Sequence changes in a minibinder against a JAB1/MPN/MOV34 domain protein

The target was a JAB1/MPN/MOV34 metalloenzyme domain-containing protein from Chloroflexota.

Target sequence: MILRLRQAHQAQIRAHVERGYPAEACGIFLGREVDGVRIVERLRLVDNRWADPEEQTHRFLIPPEEVLAAEREAVAEGLEILGFFHSHPDHPARPSNFDREHAWPWYAYLIVSVENGRAIDWRVWELKEDRSAFVERTLEVVP

Starting binder sequence: MKEIKAEYLDIVYDENGNAYRSYRFSLEGRKPLFVFFPADSPEGQDYEEAIALLEQLIEELSQ

The predicted pose of the binder on its target:
């Protein structure tokens, strides 16, 4: 599996995750899958207001109303939810045990490491069908 | 193909011990989705409200 982002979408994600630092920021990818390539066509940036920065792991869970709104938009536009992203403030772009326990095998998970307020590492992960571990996948950024 | 609907699954916990109730909902021909309601939210405290919200979404998207 390859996750394909336009440069403009990557810039939106960068701004969103850097603005949210030191809190986790997250969002949803909508698009199409063609021959193993998940082509992102729309982003839903989840508003992760500064409610409680000490509870950052539970902030990774996208609110149910945002997931439902994303599905409504996807159906209306003939798209699918391709996956999700979230940031790791001052931690590597690798999934935690919490990430694994709250993921599904069908989605792409982009983790963006934001170190000292700057997005420095972008990695894509996919949960194995048996949910035992994430496998790293390819991020492709195009104009 | 009417077996796709909203259902309550289980309770999961985050690293700080906060509880969430997880629900699955599916629309025919689409991947199932999982949603988490904080256990102290209205939907997390009342399964019937959470299920009703998810079932209403399924009905709206089936049109």
């Amino acid at each position: 599996m390859i996750l394909r982002l336009r440069q403009a979408h990557q810039a939106q994600i960068r701004a969103h995750v850097e603005r949210g630092y030191p809190a986790e920021a997250c969002g949803i990818f909508l698009g199409r899958e063609v021959d193993g390539v998940r082509i992102v066509e729309r982003l839903r940036l989840v508003d992760n207001r500064w409610a409680d920065p000490e509870e950052q792991t539970h902030r990774f869970l996208i609110p149910p109303e945002e997931v439902l709104a994303a599905e409504r938009e996807a159906v209306a536009e003939g798209l699918e939810i391709l996956g999700f992203f979230h940031s790791h403030p001052d931690h590597p772009a690798r999934p935690s045990n919490f990430d694994r326990e709250h993921a599904w095998p069908w989605y792409a998970y982009l983790i963006v490491s934001v170190e000292n307020g700057r997005a420095i590492d972008w990695r894509v992960w996919e949960l194995k069908e048996d949910r035992s571990a994430f496998v790293e996948r390819t991020l492709e950024v195009v104009p | 193909m009417k077996e796709i609907k909203a259902e309550y699954l289980d309770i999961v916990y985050d690293e700080n011990g906060n509880a969430y109730r997880s629900y699955r909902f599916s629309l025919e021909g689409r991947k199932p989705l999982f949603v988490f309601f904080p256990a102290d939210s209205p939907e997390g405290q009342d399964y019937e409200e959470a299920i009703a919200l998810l079932e209403q979404l399924i009905e709206e998207l089936s049109q």

All structures and binding outcomes described here were predicted computationally, not measured.

Round 1. The binder variant p.Tyr13Lys, p.Phe25Ile, p.Pro32Trp was predicted to lose affinity, so the starting sequence remained the working design. Phe25 had packed against target Leu68, and the backbone of loop residue Pro32 had hydrogen-bonded to target Tyr107. The variant could not be placed reliably; removing proline may have loosened that loop.

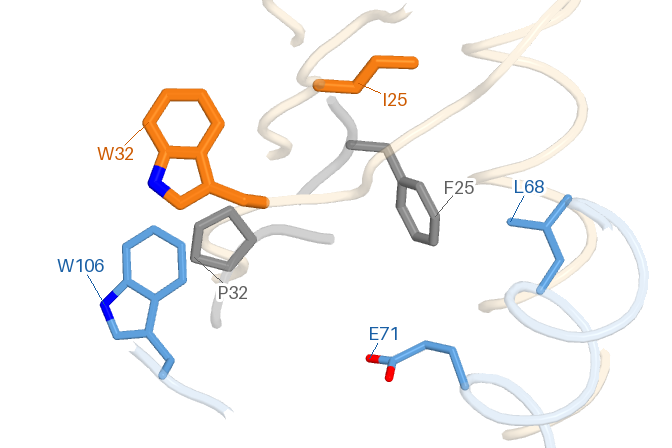
Changes p.Pro32Trp and p.Phe25Ile overlaid on the earlier pose, with old side chains gray, new ones orange, and target Leu68, Glu71 and Trp106 blue. Here and below, any dashes link polar atoms that lie close in one sampled model; the discussion ignores those that don't recur across predictions.

Round 2. With p.Asn16Ser, p.Leu33Asp and p.Leu57His, the binder was predicted to underperform the working design. Leu33 had rested against target Glu71, and Leu57 against target Leu68 and Arg72. No dependable pose emerged, but aspartate would plausibly repel that glutamate.

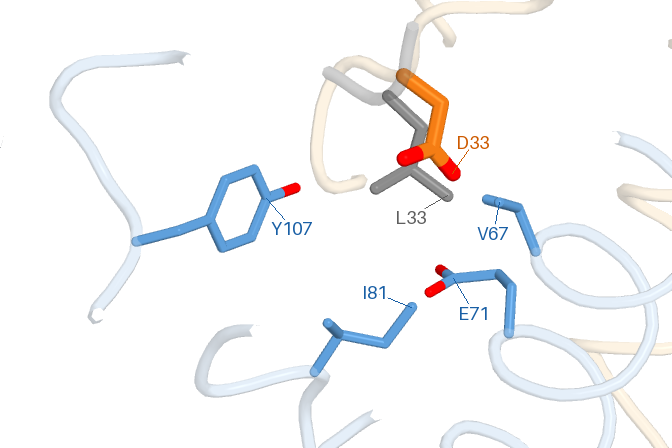
Change p.Leu33Asp overlaid on the earlier pose, near target Val67 and Glu71.

Round 3. When p.Asp10Arg, p.Lys31Arg, p.Val35Leu and p.Glu60Ile were made, predicted binding improved, and this became the working design. On strand 3, the longer Leu35 kept target Pro64 and Val67 and also reached Leu68. Arg10 hydrogen-bonded to the backbone of target Glu101, despite lying near target Arg131, and Arg31 lay against target Trp106. Ile60 traded a salt bridge with target Arg72 for packing against target Val75. Broader packing may have helped, although no change was isolated.

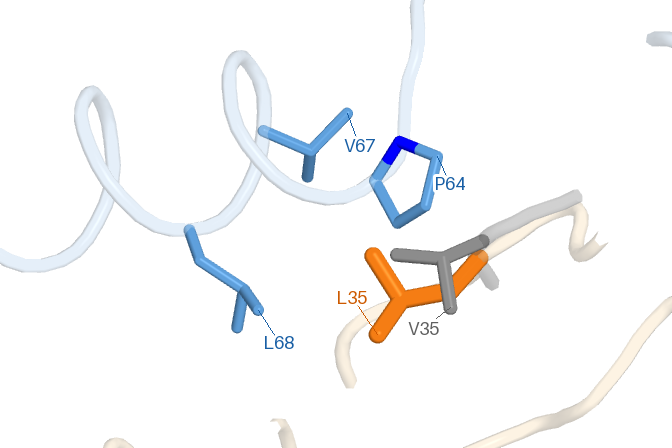
Change p.Val35Leu with target Pro64, Val67 and Leu68.

Round 4. The set p.Val12Leu, p.Asn16Arg, p.Arg30Lys stood far below the working design in predicted binding. Val12 had contacted target His102, and Asn16 had hydrogen-bonded to target His58. Loop residue Arg30 had held target Glu71 by a salt bridge and the target Leu79 backbone by a hydrogen bond. The new pose was uncertain; lysine keeps the charge but may not span both partners.

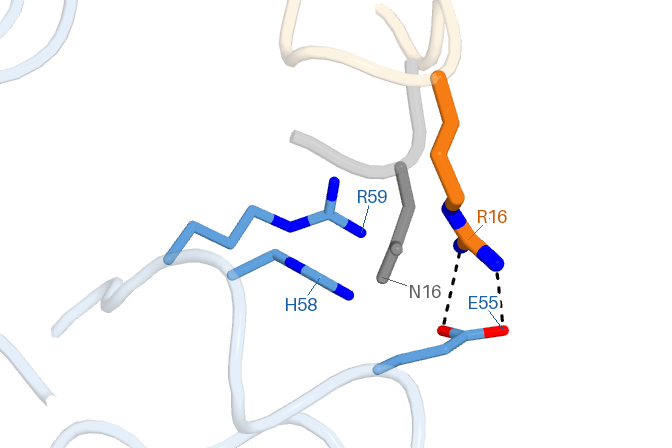
Change p.Asn16Arg with target Glu55, His58 and Arg59.

Round 5. The p.Ser22Ala, p.Phe37Tyr variant was predicted to gain affinity and was carried forward. Both strand positions kept their partners, target Trp104 and Pro64 respectively. Ala50 replaced Leu54 against target Leu68, and Asp14 left target Phe98. Less polar alanine may suit the tryptophan ring, but the contacts did not clearly explain the gain.

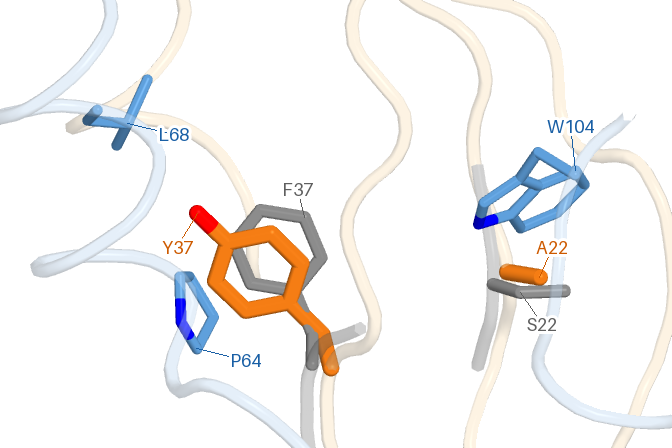
Changes p.Phe37Tyr and p.Ser22Ala with target Pro64, Leu68 and Trp104.

Round 6. With p.Glu15Leu and p.Ala50Gly, the binder was predicted to underperform the working design by a wide margin. Leu15 still met target Phe98 but lost the loop's salt bridge to target Arg59, and Gly50 lost target Leu68. Glycine may also have destabilized the helix.

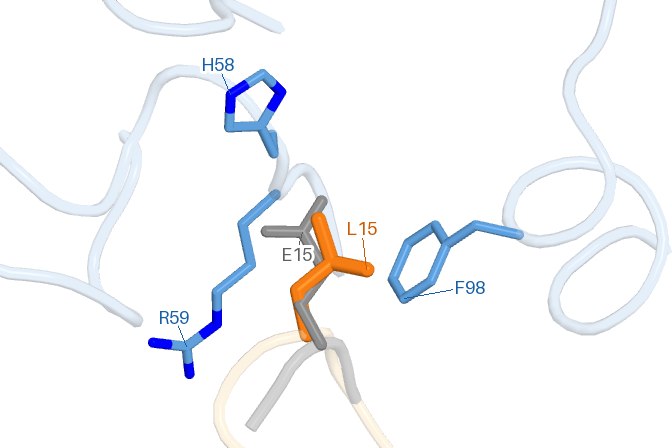
Change p.Glu15Leu with target His58, Arg59 and Phe98.

Round 7. After p.Arg10Asp, p.Arg31Lys, p.Phe34Pro and p.Tyr37Leu, modelled binding was far worse. Pro34 retained target Trp104 and Tyr107 and added Phe84, but binder positions 10, 22 and 36 all lost that tryptophan. The hydrogen bond to target Glu101 also disappeared. Proline, lacking a backbone amide hydrogen, may have distorted strand 3.

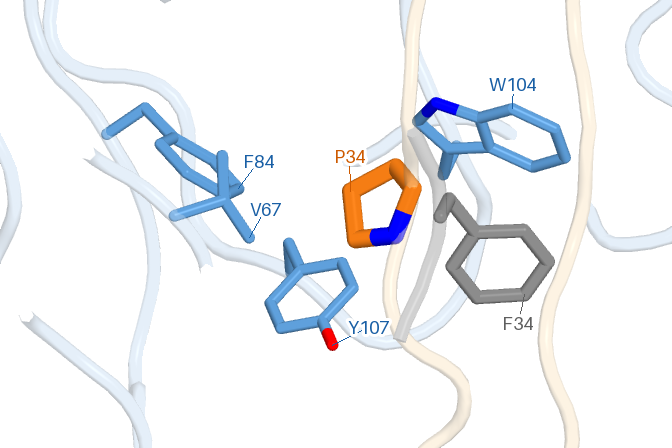
Change p.Phe34Pro with target Phe84, Trp104 and Tyr107.

Round 8. The set p.Asn18Lys, p.Tyr20Phe, p.Leu53Ala outperformed the working design in prediction and replaced it. Lys18 made no steady contact, Phe20 lost target Leu61, and helical Ala53 kept target Leu68 while releasing Arg72. These contacts did not explain the improvement.

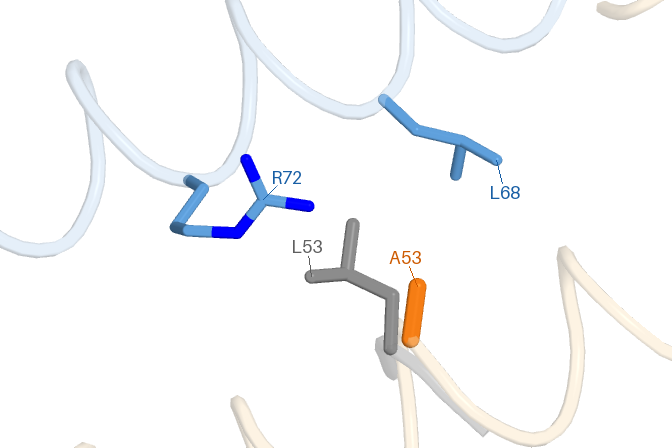
Change p.Leu53Ala with target Leu68 and Arg72.

Round 9. The p.Leu9Met, p.Arg30Tyr variant was predicted to lose much affinity. Leu9 had touched target Trp104, while Arg30 by now paired with both target Glu71 and Glu80. Neutral tyrosine cannot form those salt bridges, perhaps explaining why no convincing complex emerged.

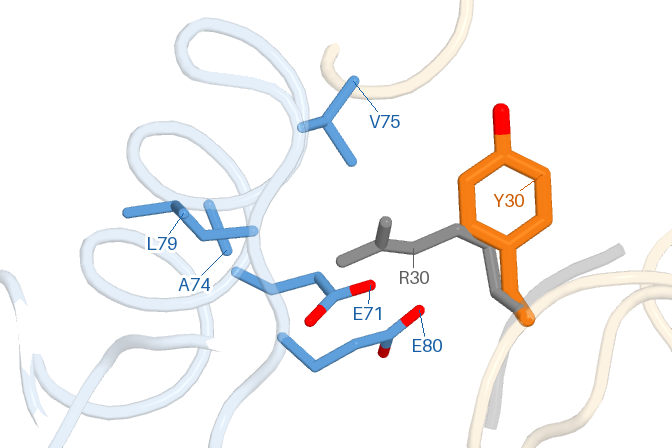
Change p.Arg30Tyr overlaid on the earlier pose, near target Glu71 and Glu80.

Round 10. With p.Arg31Gln, p.Leu33Asn, p.Leu35His and p.Tyr37Trp, the binder was expected to fall far short of the working design. Its placement was unresolved. Leu33, Leu35 and Tyr37 had together covered target Pro64, Val67, Leu68 and Glu71, a largely nonpolar helical face probably ill suited to asparagine and histidine.

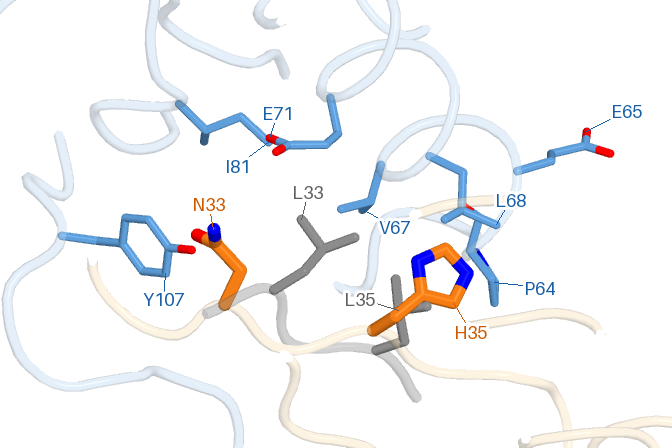
Changes p.Leu35His and p.Leu33Asn overlaid on the earlier pose, near target Pro64, Val67, Leu68 and Glu71.

Round 11. When p.Ala6Ser, p.Ala19Pro and p.Tyr47Lys were made, predicted binding was far worse. None of the original residues had steadily touched the target, and the variant had no reliable pose. Damage to the fold, perhaps from proline in strand 2, was one possibility.

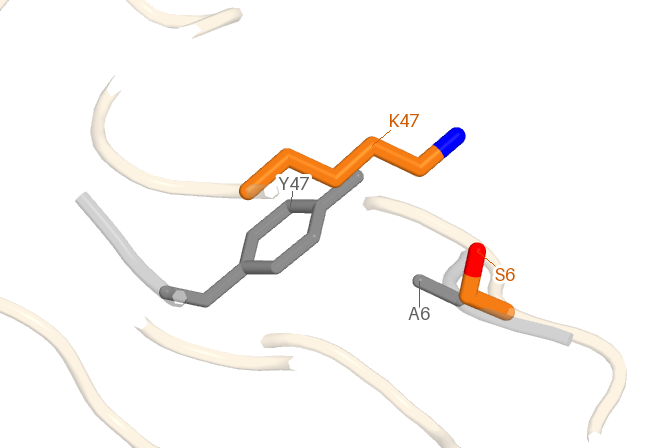
Changes p.Ala6Ser and p.Tyr47Lys overlaid on the earlier pose, with no target residue nearby.

Round 12. The set p.Arg30Tyr, p.Phe34Leu, p.Phe36Lys, p.Ala50Thr greatly underperformed the working design in prediction. Phe34 had packed against target Trp104 and Tyr107, and Phe36 against target Leu61, His102 and Trp104. The variant could not be positioned with confidence; losing both rings probably compounded the loss of Arg30.

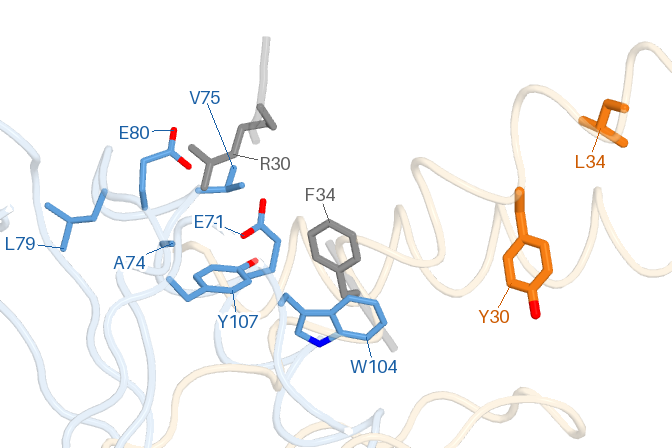
Changes p.Arg30Tyr and p.Phe34Leu overlaid on the earlier pose, near target Glu71, Glu80, Trp104 and Tyr107.

Round 13. The p.Ser41Lys, p.Glu43Ala, p.Ile51Glu variant was predicted to lose affinity. These positions made no steady target contact before or after, suggesting an indirect effect. Despite some new contacts elsewhere, Tyr13 lost a backbone hydrogen bond to target His102, Arg30 lost target Glu80, and Glu49 left target Leu68.

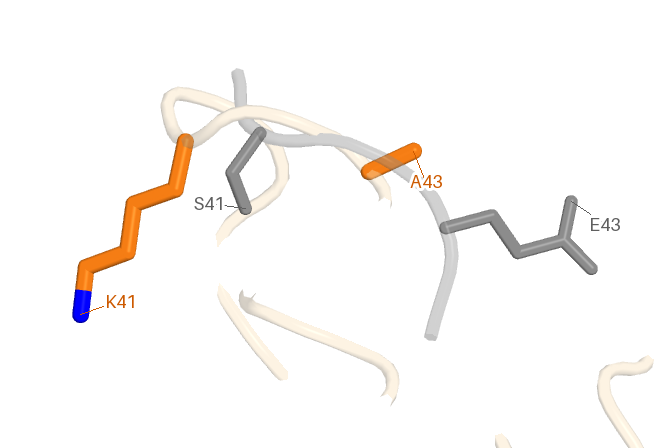
Changes p.Ser41Lys and p.Glu43Ala, with the old binder overlaid on the new pose and no target residue nearby.

Round 14. With p.Asn16Val, p.Arg30Ile, p.Arg31Met and p.Phe36His, the binder was predicted to trail the working design substantially. No trustworthy pose was obtained. Isoleucine could not supply the Arg30 salt bridges, and histidine was possibly too polar to replace Phe36 beside target Leu61 and Trp104.

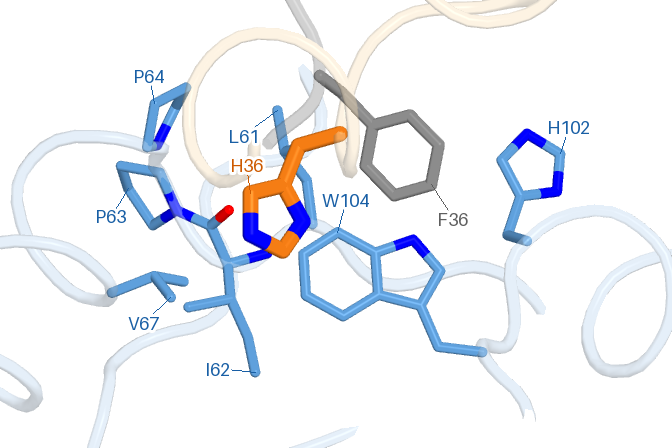
Change p.Phe36His with target Leu61, His102 and Trp104.

Round 15. After p.Arg10Trp, p.Tyr23Arg, p.Arg30Pro and p.Ala53Glu, computed binding was much weaker. The pose was indeterminate. Removing the Arg30 charge and putting glutamate where Ala53 had met target Leu68 may have outweighed any relief of repulsion between Arg10 and target Arg131.

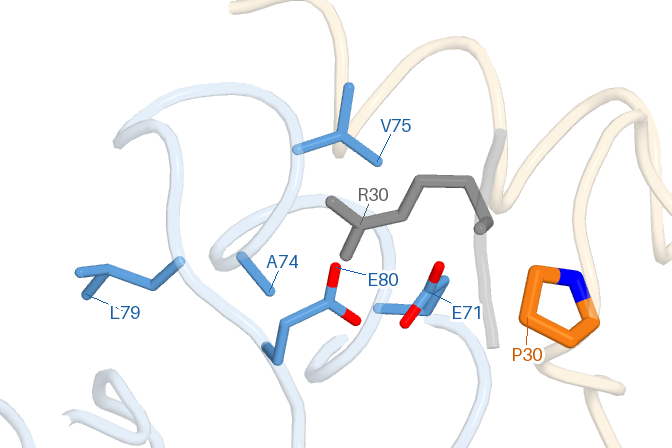
Change p.Arg30Pro overlaid on the earlier pose, near target Glu71, Val75 and Glu80.

Round 16. The pair p.Gln45Glu, p.Glu49Gln stood below the working design in predicted binding. Position 45 stayed off the interface, while helix positions 49 and 50 lost target Leu68 and Leu57 lost target Val75. New contacts, including a salt bridge from Lys18 to target Glu55, apparently did not compensate.

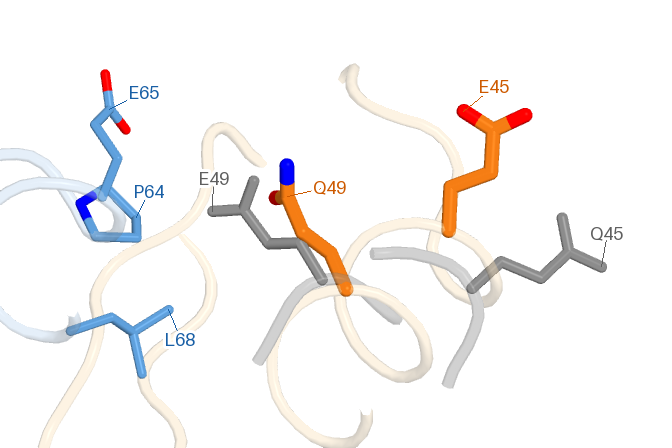
Changes p.Glu49Gln and p.Gln45Glu with target Pro64, Glu65 and Leu68.

Round 17. The p.Glu15Arg, p.Phe34Gln, p.Leu57Phe variant was predicted to lose affinity sharply. Charge reversal at position 15 removed the salt bridge to target Arg59, and Gln34 lost target Tyr107. The bulkier Phe57 reached target Leu68, possibly displacing Glu49, Ala50 and Ala53, which all lost that contact.

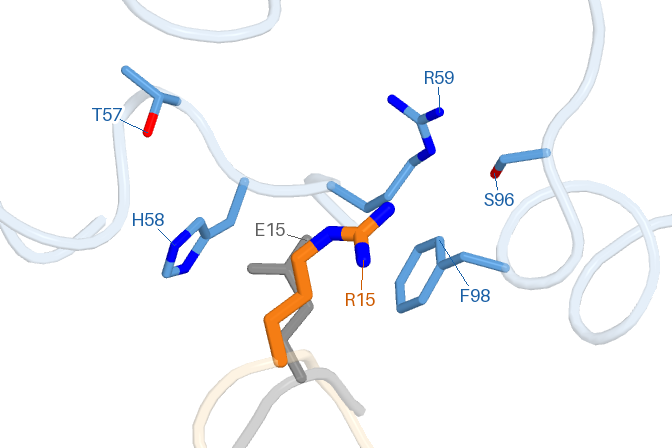
Change p.Glu15Arg with target Thr57, Arg59 and Phe98.

Round 18. With p.Glu15Tyr, p.Arg30His and p.Arg31Val, the binder was expected to underperform the working design severely. It had no well-defined pose. Glu15 and Arg30 had supplied salt bridges, and Arg31 had lain against target Trp106, so two loops probably lost their hold together.

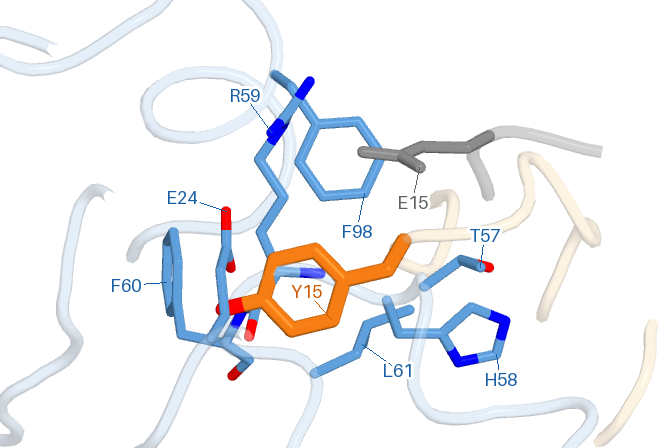
Change p.Glu15Tyr overlaid on the earlier pose, near target Thr57, Arg59 and Phe98.

Round 19. When p.Asp14Ala, p.Arg30Lys, p.Leu35Phe and p.Phe36Ala were made, predicted binding was far worse. The complex was uncertain. Besides the loss of arginine's hydrogen-bonding geometry, Phe35 may have crowded target Val67 and Leu68, while Ala36 probably left a gap beside target Leu61, His102 and Trp104.

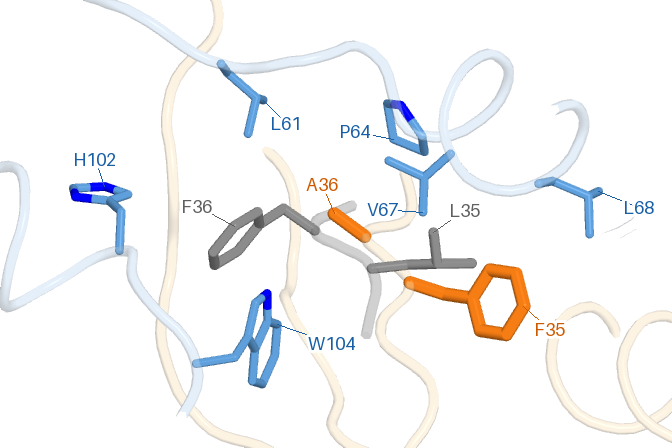
Changes p.Leu35Phe and p.Phe36Ala with target Leu61, Val67, Leu68, His102 and Trp104.

The best design came from round 8 and included the changes of rounds 3 and 5. It had a confidently modelled interface and was predicted to bind far better than the start.

Final binder sequence: MKEIKAEYLRIVYDENGKAFRAYRFSLEGRRPLFLFYPADSPEGQDYEEAIAALEQLIEILSQ

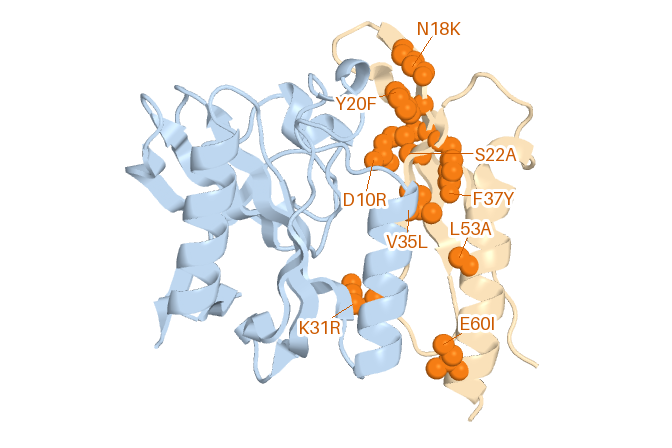
The final complex, with the target pale blue, the binder pale orange and side chains differing from the start as orange spheres.

Overall, the predictions favored a hydrophobic strand 3 on the binder. Leu33, Leu35 and Tyr37 covered the target helix from Pro64 to Glu71, while aromatic Phe34 and Phe36 met the patch around target Trp104, supported by Leu9, Arg10, Val12 and Ala22. On the binder helix, they favored Glu49 and small Ala50 and Ala53 against target Leu68, with aliphatic Leu57, Ile60 and Leu61 around target Val75.

In the loops, the predictions favored complementary charges: Glu15 for target Arg59, and Arg30 for target Glu71 and Glu80. Every variant lacking Arg30 fared far worse, even with lysine, although other changes always came alongside. With the same caveat, the predictions disfavored removing Glu15, putting polar residues at binder positions 33 to 36, and introducing proline into strands or glycine into the helix.